The target is a bacterial DUF6915 domain-containing protein.

Target sequence: MAHPYHHAVSSARTFGGQPEEYLPIHNWFDQTKAHLPDVRHRALLHSSFGIFLCEQVFGATLTLATGRQVPVRLIGEQHVREDMGGEIPTVQDWLGDLPLRPWMTRGAARLSEEGT

Starting antibody Fv, numbered sequentially along each chain: VH: EVQLQESGPSLVKPSQTLSLTCSVTGDSVTSLSWSWIRKFPGNKLEYMGYIFTLGSTYYHPSLKSRISITRDTSKNQHYLQLSSVTTEDTATYYCANLYEGYWGEGTLVTVSA VL: DIVLTQSPATLSVTPGDSVSLSCRASQSIDIDLHWYQQKSHESPRLLIKYASSRMSGIPSRFSGSGSGTDFTLSINSVETEDFGMYFCQQGFSKPYTFGGGTKLEIK

This is the structural model for those sequences.
């Protein structure tokens, strides 16, 4: 739905600098579009865990051309809030109605049976 | 333009359940997260919780045992229920989306015998 | 919970004065601090997001600054429509919290 440039404009408006400085972070959040054909691609990275991963990839701060440092967490939070209607889901929020299936426990059940 | 309107009883007796409706126009109730905030006498604001676009909820820990926020997509409404009220629950109640800055007009609810 | 302490509780000024309102957080909240105005019988109006980002349609006489624990809302040359309550709100950690407010009133 929202193009990554729209998020970059929002980041520049909020935190300063130019939209182009923010595009790598916003493109990173939305690259999951290649893996699902609709907005459910957001389940992959649009969460508090996805923001944590964003910090692992880009570091704690983004340094603008002016020298100003912007917390990557806030840029990630802005992206996710804009796409998710104002709040940041947890992974559990996305998983909510996903039932536990027998195949999800393969290997783990065998290891548990053997170990105990 | 998104508009929010609270409705419900203005007087509730202690131990009863406070029930409020927020009617949403200008967008679908599923497109945004919807929060409830209350303003006590003396101008203290308290964030109560929200219903998320995905349908899950968040509640302030002090209210978690008494609060329920739900929605009805066919009516484009969301709802607050607060059970076991006391006079300390007397406040003006707002529905809102804090991130976008959308607020309803607010409705005063008085809890008294 | 993160406590936001606003001071002063009341600020009496004459139109044309410049004023500063303080909000102090009980722990660092980076720049995740937002300012609201609420006039009598109205809903809160979001003025500033993220300490210093003025919302569309908000006059340039309003400005915000600060990071970490200490934040300031400044009004350069107060106008008569500016009188009312001002609240800060943190979005850093749930539950989100509001300050106790500063009343801006005519002297």
């Amino acid at each position: 739905m929202a193009h990554p440039y729209h998020h970059a404009v929002s980041s520049a408006r909020t935190f300063g600098g130019q939209p182009e400085e923010y595009l790598p972070i916003h493109n990173w959040f939305d690259q999951t579009k290649a893996h699902l054909p609709d907005v459910r691609h957001r389940a992959l990275l649009h969460s508090s865990f996805g923001i944590f991963l964003c910090e692992q990839v880009f570091g704690a701060t983004l340094t603008l051309a002016t020298g100003r440092q912007v917390p990557v967490r806030l840029i990630g939070e802005q992206h996710v809030r804009e796409d998710m209607g104002g709040e940041i889901p947890t992974v559990q929020d996305w998983l909510g109605d996903l039932p536990l299936r027998p195949w999800m426990t393969r290997g783990a059940a065998r290891l548990s049976e053997e170990g105990t | 333009e998104v508009q929010l309107q609270e409705s419900g009883p203005s007087l509730v007796k202690p131990s009863q359940t406070l029930s409020l409706t927020c009617s949403v126009t200008g967008d679908s109730v599923t497109s945004l997260s919807w929060s409830w905030i209350r303003k006590f006498p003396g101008n203290k604001l308290e964030y109560m919780g929200y219903i998320f676009t995905l349908g899950s909820t968040y509640y302030h820990p002090s209210l978690k045992s008494r609060i329920s926020i739900t929605r009805d997509t066919s009516k484009n409404q969301h709802y607050l229920q607060l059970s076991s009220v006391t006079t300390e629950d007397t406040a003006t109640y707002y529905c809102a989306n804090l991130y976008e800055g959308y607020w309803g007009e607010g409705t005063l609810v008085t809890v008294s015998a | 919970d993160i406590v936001l302490t606003q001071s002063p509780a009341t600020l009496s000024v004459t139109p044309g004065d410049s004023v500063s309102l303080s909000c102090r957080a009980s722990q660092s909240i980076d720049i995740d601090l937002h300012w609201y105005q609420q006039k009598s019988h109205e809903s809160p109006r979001l003025l500033i997001k993220y300490a210093s980002s003025r919302m569309s349609g908000i006059p340039s006489r309003f400005s915000g600054s600060g990071s970490g624990t200490d934040f300031t809302l400044s009004i350069n040359s107060v106008e008569t429509e500016d009188f009312g309550m001002y609240f800060c709100q943190q979005g850093f950690s749930k539950p989100y919290t509001f300050g106790g407010g500063t009343k801006l009133e005519i002297k």

All structures and binding effects here are computed, not measured, and may be mistaken.

## VH Phe52 and VL Phe92

How do VH Phe52 to Trp and VL Phe92 to Tyr together alter the way the binder recognises the target? Predicted recognition worsens sharply.

In the starting design, VH Phe52 in CDR-H2 rests against the target's Met84, Glu87, Pro89 and Asp93, while VL Phe92 in CDR-L3 lies against its Arg73. The variant has no reliable docked position, so its contacts cannot be read. Tryptophan's larger ring may crowd a site with four neighbours, but the tyrosine's added hydroxyl could also be responsible. Neither mutation is kept.

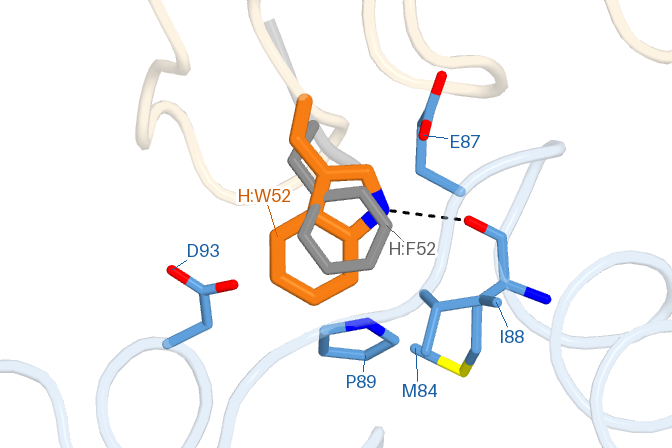
VH Phe52 to Trp near target Met84, Glu87, Pro89 and Asp93, with the old side chain gray, the new one orange and the target's residues blue. Here and below, any dashes link polar atoms that lie close in one sampled model; the discussion ignores those that don't recur across predictions.

## VH Asn97 and VL Tyr96

Does combining VH Asn97 to His with VL Tyr96 to Leu reduce the binder's affinity? Yes, predicted affinity falls steeply.

VH Asn97 in CDR-H3 hydrogen bonds to the backbone of the target's Gly85. VL Tyr96 in CDR-L3 hydrogen bonds to the target's Arg81 and Glu87 and also packs against Glu87. Histidine has a different shape from asparagine, and leucine's side chain cannot hydrogen bond at all, so either change might undo a polar link. With no dependable model of the complex, we cannot tell which matters. Both are dropped.

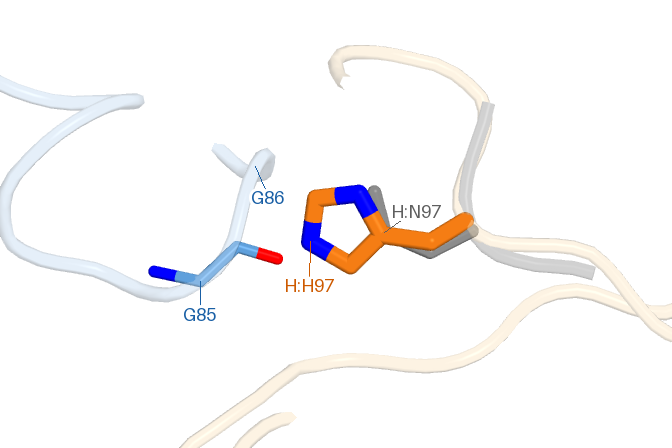
VH Asn97 to His beside target Gly85 and Gly86.

## VL Tyr96

Does VL Tyr96 to Lys raise, lower or preserve binding? It roughly preserves predicted binding.

The tyrosine's hydrogen bonds and packing give way to a salt bridge with the target's Glu87. However, the lysine also brings a positive charge close to the target's Arg81, and attraction and repulsion plausibly cancel. An aromatic ring is apparently not essential here, but the tyrosine stays.

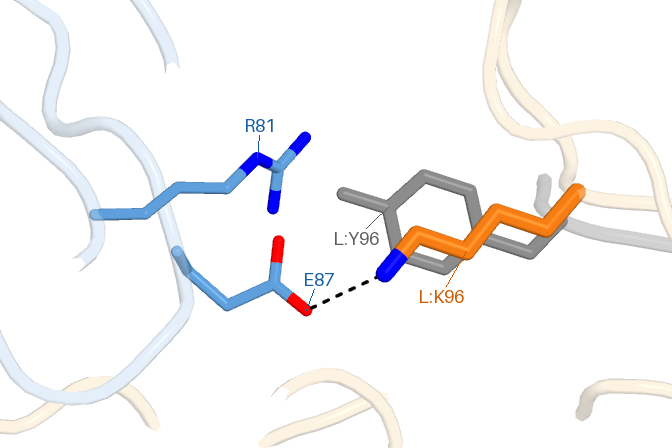
VL Tyr96 to Lys with target Arg81 and Glu87.

## VH Leu54

Would swapping the best design so far for the VH Leu54 to Phe variant improve our hit? No, it is predicted to be a lateral move.

VH Leu54 in CDR-H2 nestles against the target's Met84, Asp93 and Trp94. Phenylalanine keeps all three neighbours and reaches Pro89 as well. Elsewhere, VH Ser33 gains a hydrogen bond to the target's Gly85 backbone, and VL Tyr96 stops packing against Glu87. This largely hydrophobic patch seems to accept either nonpolar side chain without rewarding the larger one. Leucine is retained.

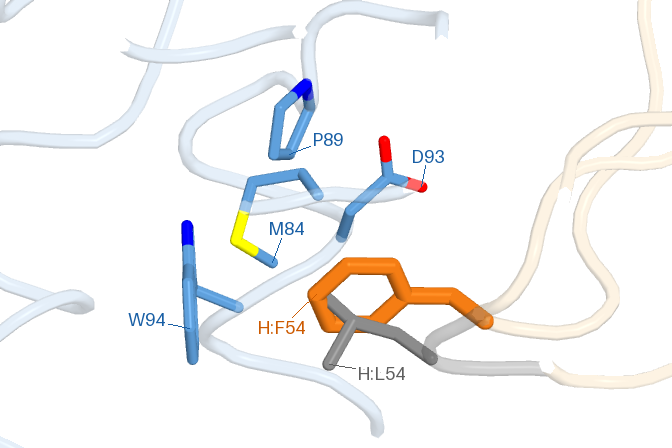
VH Leu54 to Phe among target Met84, Pro89, Asp93 and Trp94.

## VL Met55

What is the effect of VL Met55 to Ile on binding? Neutral, by prediction.

The methionine in CDR-L2 only grazes the target's Arg13, and isoleucine makes no lasting contact. Two packing contacts also disappear, VH Tyr99 with the target's Glu82 and VL Tyr96 with its Glu87, at no evident cost. Exchanging nonpolar residues at the rim probably changes too little to matter, and the mutation is not adopted.

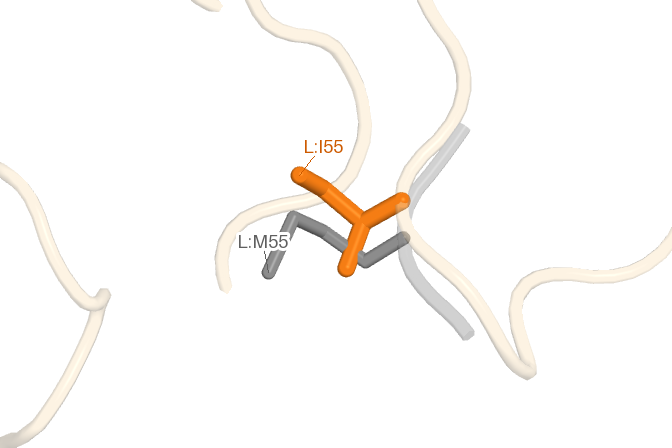
VL Met55 to Ile, with no target residue near enough to be drawn.

## VH Glu100

How does VH Glu100 to Tyr alter recognition of the target? Predicted recognition improves.

The glutamate in CDR-H3 has no consistent contact with the target. Tyrosine brushes the target's Arg81, Glu82, Gly85 and Gly86, where a helix runs into a loop. Such light contacts do not fully explain the gain, and removing a negative charge from the vicinity of Glu82 may contribute. This variant becomes the best design so far.

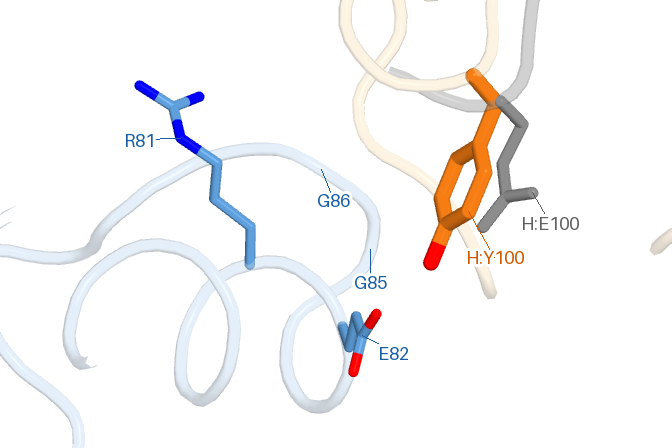
VH Glu100 to Tyr near target Arg81, Glu82, Gly85 and Gly86.

## VH Phe52 and VL Gly91

Does pairing VH Phe52 to Asn with VL Gly91 to Asp reduce affinity for the target? No, it raises the predicted affinity.

VH position 52 trades the phenylalanine's broad packing for a hydrogen bond to the target's Asp93. Its neighbours pick up packing contacts: VH Thr53 with the target's Met84, VH Leu54 with Pro89 and VH Ser56 with Asp93. The smaller residue may let CDR-H2 settle closer.

In CDR-L3, VL Gly91 scarcely reaches the target's Arg81, whereas aspartate forms a salt bridge with it. VL Tyr96 loses its own hydrogen bond to that arginine. Both new side chains find suitable partners, but we cannot divide the credit. Both join VH Tyr100 in the best design so far.

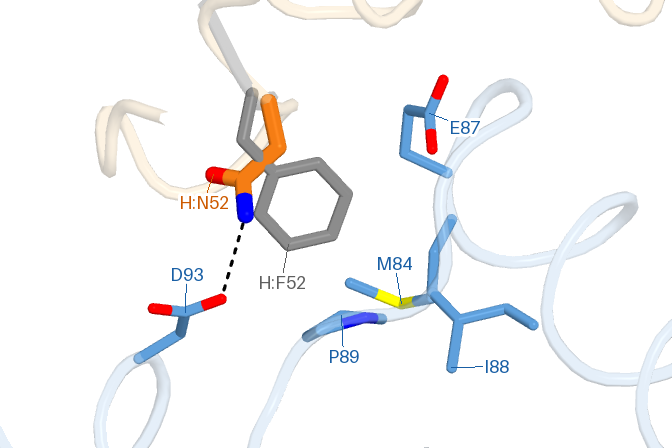
VH Phe52 to Asn near target Met84, Glu87, Pro89 and Asp93.

## VH Ser33 and VH Tyr99

Do VH Ser33 to Leu and VH Tyr99 to Lys together raise, lower or preserve binding? They lower predicted binding greatly.

VH Ser33 in CDR-H1 makes a backbone-to-backbone hydrogen bond with the target's Gly85 and packs against its Glu87. VH Tyr99 in CDR-H3 lies against the target's Arg81, Glu82 and Gly86. The variant cannot be placed with confidence. Leucine may be too bulky where the backbones meet, while lysine gives up a flat ring and could repel Arg81. This pair alone cannot separate those explanations, and it is discarded.

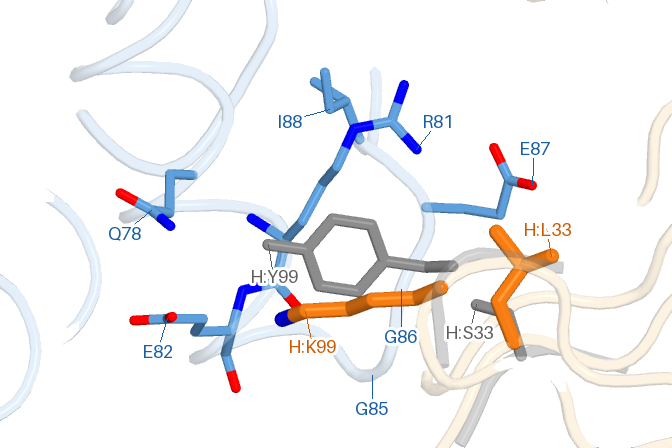
VH Ser33 to Leu and VH Tyr99 to Lys, laid onto the earlier design's pose, near target Arg81, Glu82, Gly85, Gly86 and Glu87.

## VH Ser33

Would exchanging the best design so far for the VH Ser33 to Lys variant improve our hit? No, the prediction is a major setback.

Since the serine touches the target's Glu87, we might expect lysine to form a salt bridge. Instead, no convincing binding position emerges. The serine's bond to the target's Gly85 requires the two backbones to approach closely, which probably leaves no room for a long side chain. Serine stays.

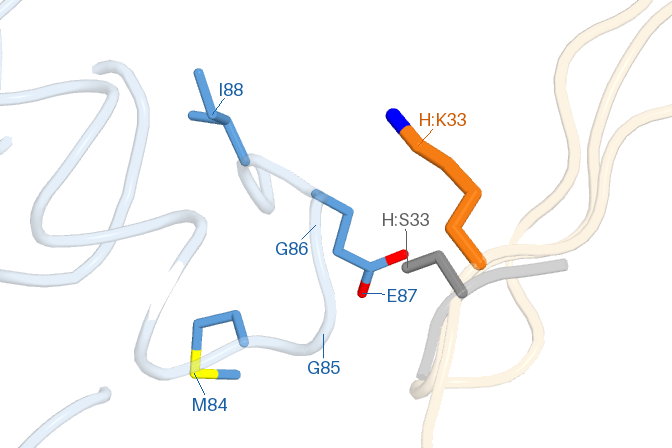
VH Ser33 to Lys beside target Met84, Gly85, Gly86 and Glu87.

## VH Leu32 and VH Ser33

What do VH Leu32 to Gly and VH Ser33 to Asp do to binding? The predicted effect is negative, and strongly so.

These adjacent CDR-H1 residues both meet the target's Gly85, the leucine by packing and the serine through its backbone. Glycine removes the packing side chain and may loosen the loop, while aspartate would add bulk and negative charge beside the target's Glu87. The modelled complex is too uncertain to test either idea, and neither mutation is carried forward.

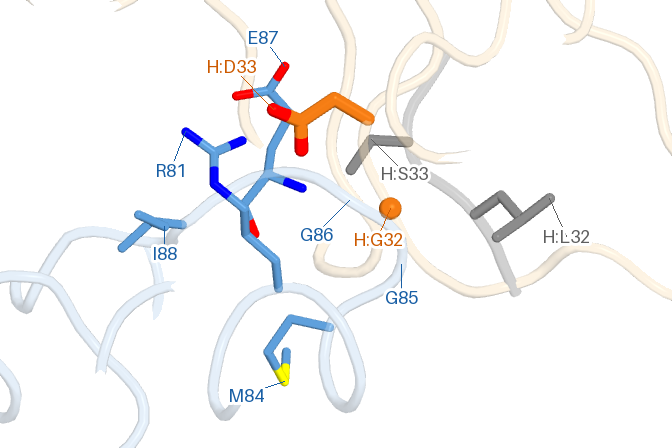
VH Leu32 to Gly and VH Ser33 to Asp, laid onto the earlier design's pose, near target Met84, Gly85, Gly86 and Glu87.

## VH Ser33 and VL Ser53

How do VH Ser33 to Pro and VL Ser53 to Ala alter recognition? It becomes far worse in the prediction.

Proline restricts the backbone and lacks an amide hydrogen, so it could disturb the serine's bond to the target's Gly85. VL Ser53 in CDR-L2 rests against the target's Thr14, and alanine removes only its hydroxyl. Proline is the likelier cause on chemical grounds, but the pair is tested together and gives no trustworthy complex. Both serines remain.

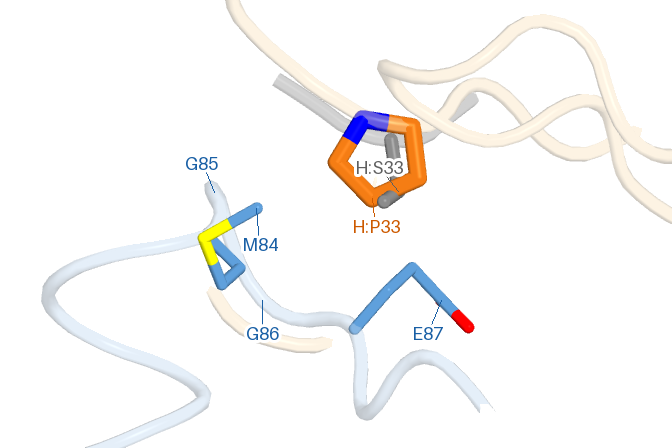
VH Ser33 to Pro beside target Met84, Gly85, Gly86 and Glu87.

## VH Leu54 and VH Tyr100

Does combining VH Leu54 to Lys with VH Tyr100 to Met reduce affinity? Yes, computed affinity drops by a wide margin.

The leucine packs against the target's Met84, Pro89, Asp93 and Trp94. Lysine keeps only Trp94 and forms no salt bridge with Asp93. Methionine, meanwhile, loses the tyrosine's glancing contacts with the target's Arg81, Glu82 and Gly85.

A patch that accepts leucine or phenylalanine plausibly suits a charged residue poorly. Yet this design also removes a tyrosine that helped earlier, so either change could account for the loss. Neither is kept.

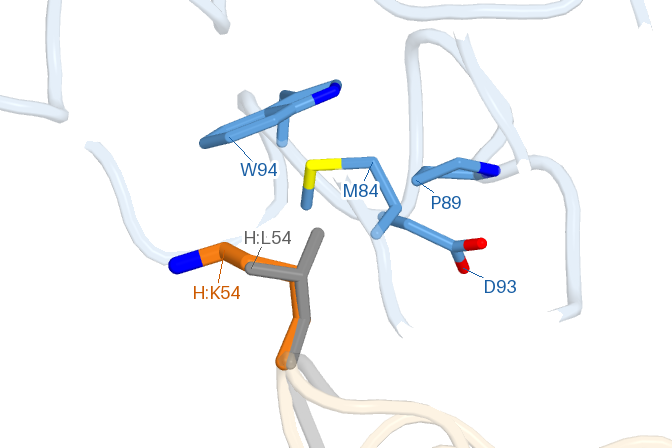
VH Leu54 to Lys among target Met84, Pro89, Asp93 and Trp94.

## VH Ser33

Does VH Ser33 to Arg raise, lower or preserve binding? It lowers predicted binding severely.

Arginine often pairs well with glutamate, but here the serine's contacts with the target's Gly85 and Glu87 give way to a complex with no settled arrangement. As with lysine, a complementary charge apparently cannot make up for a lack of space. The mutation is rejected.

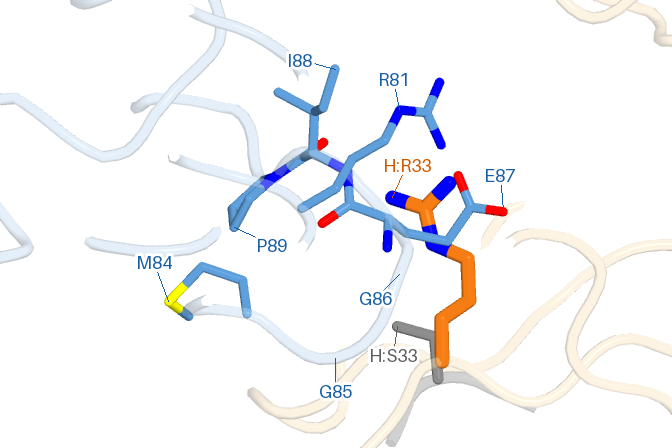
VH Ser33 to Arg, laid onto the earlier design's pose, near target Met84, Gly85, Gly86, Glu87 and Pro89.

## VH Ser33

Would replacing the best design so far with the variant carrying VH Ser33 to Leu alone improve our hit? No, it is a large predicted setback.

Again no reliable fit replaces the serine's contacts with the target's Gly85 and Glu87. Leucine is thus enough to cause a large loss, which leaves the effect of the earlier VH Tyr99 to Lys unknown. Because leucine is uncharged, size is the simplest explanation it shares with lysine and arginine. Serine is kept.

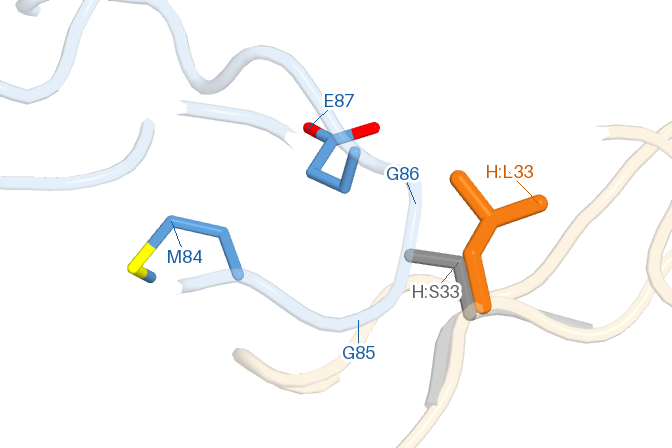
VH Ser33 to Leu beside target Met84, Gly85, Gly86 and Glu87.

## VL Asp32

What is the effect of VL Asp32 to Lys on binding? Positive, according to the prediction.

The aspartate in CDR-L1 forms a salt bridge with the target's Arg73 but sits close to the like charge of its Glu77. Lysine gives up that bridge, forms one with Glu77 and packs against the target's Leu74. VL Tyr50 loses its packing with Leu74, and VL Phe92 with Arg73. Turning a repulsion into an attraction probably outweighs these losses, especially as VL Asp30 still pairs with Arg73. The mutation is kept.

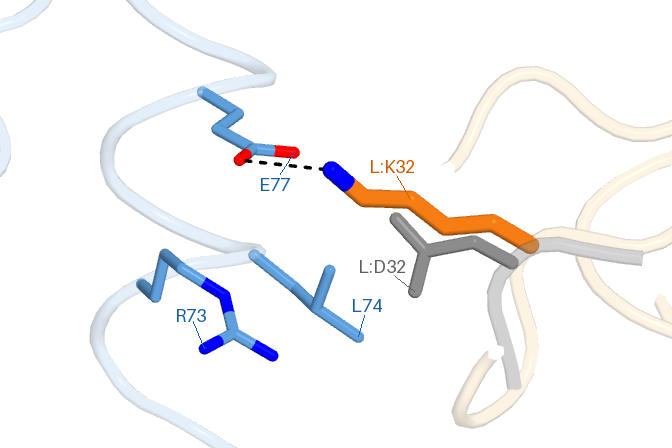
VL Asp32 to Lys with target Arg73, Leu74 and Glu77.

## The overall best design

Which design comes out ahead? The one carrying VH Phe52 to Asn, VH Glu100 to Tyr, VL Asp32 to Lys and VL Gly91 to Asp. It is predicted to bind far better than the starting design, with a confidently modelled interface.

Final sequence: VH: EVQLQESGPSLVKPSQTLSLTCSVTGDSVTSLSWSWIRKFPGNKLEYMGYINTLGSTYYHPSLKSRISITRDTSKNQHYLQLSSVTTEDTATYYCANLYYGYWGEGTLVTVSA VL: DIVLTQSPATLSVTPGDSVSLSCRASQSIDIKLHWYQQKSHESPRLLIKYASSRMSGIPSRFSGSGSGTDFTLSINSVETEDFGMYFCQQDFSKPYTFGGGTKLEIK

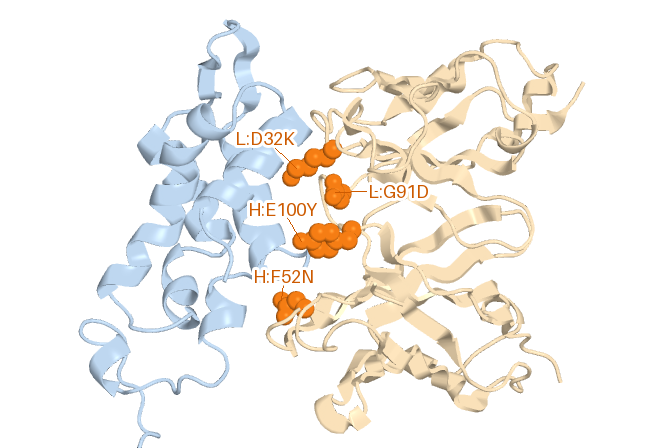
The whole final complex, with the target pale blue, the binder pale orange and the side chains that differ from the start as orange spheres.

## What this target wants

At the target's Met84 to Glu87 stretch, the predictions favor a close approach. VH Ser33, VH Thr53 and VH Asn97 hydrogen bond to its backbone, VH Leu32 packs against Gly85, and VH Tyr50 and VL Tyr96 meet Glu87. Nearby, VH Tyr99 lies against Arg81 and Gly86, and tyrosine is preferred to glutamate at VH 100.

Around the target's Asp93 and Trp94, they favor a nonpolar residue at VH 54, flanked by small hydrogen-bonding residues, VH Asn52 and VH Ser56. On the target's charged helix, they favor matched partners: VL Asp30 for Arg73, VL Lys32 for Glu77 and VL Asp91 for Arg81. The gain from VL Asp91 and VH Asn52 is seen only as a pair. VL Ile31, Tyr50 and Ser53 add packing around the target's Thr14 and Phe15.

Above all, the predictions argue against a large side chain at VH 33, charged or not. They also disfavor an acid facing the target's Glu77. More tentatively, since each comes only with a second mutation, they caution against tryptophan at VH 52, lysine at VH 54, and proline or aspartate at VH 33.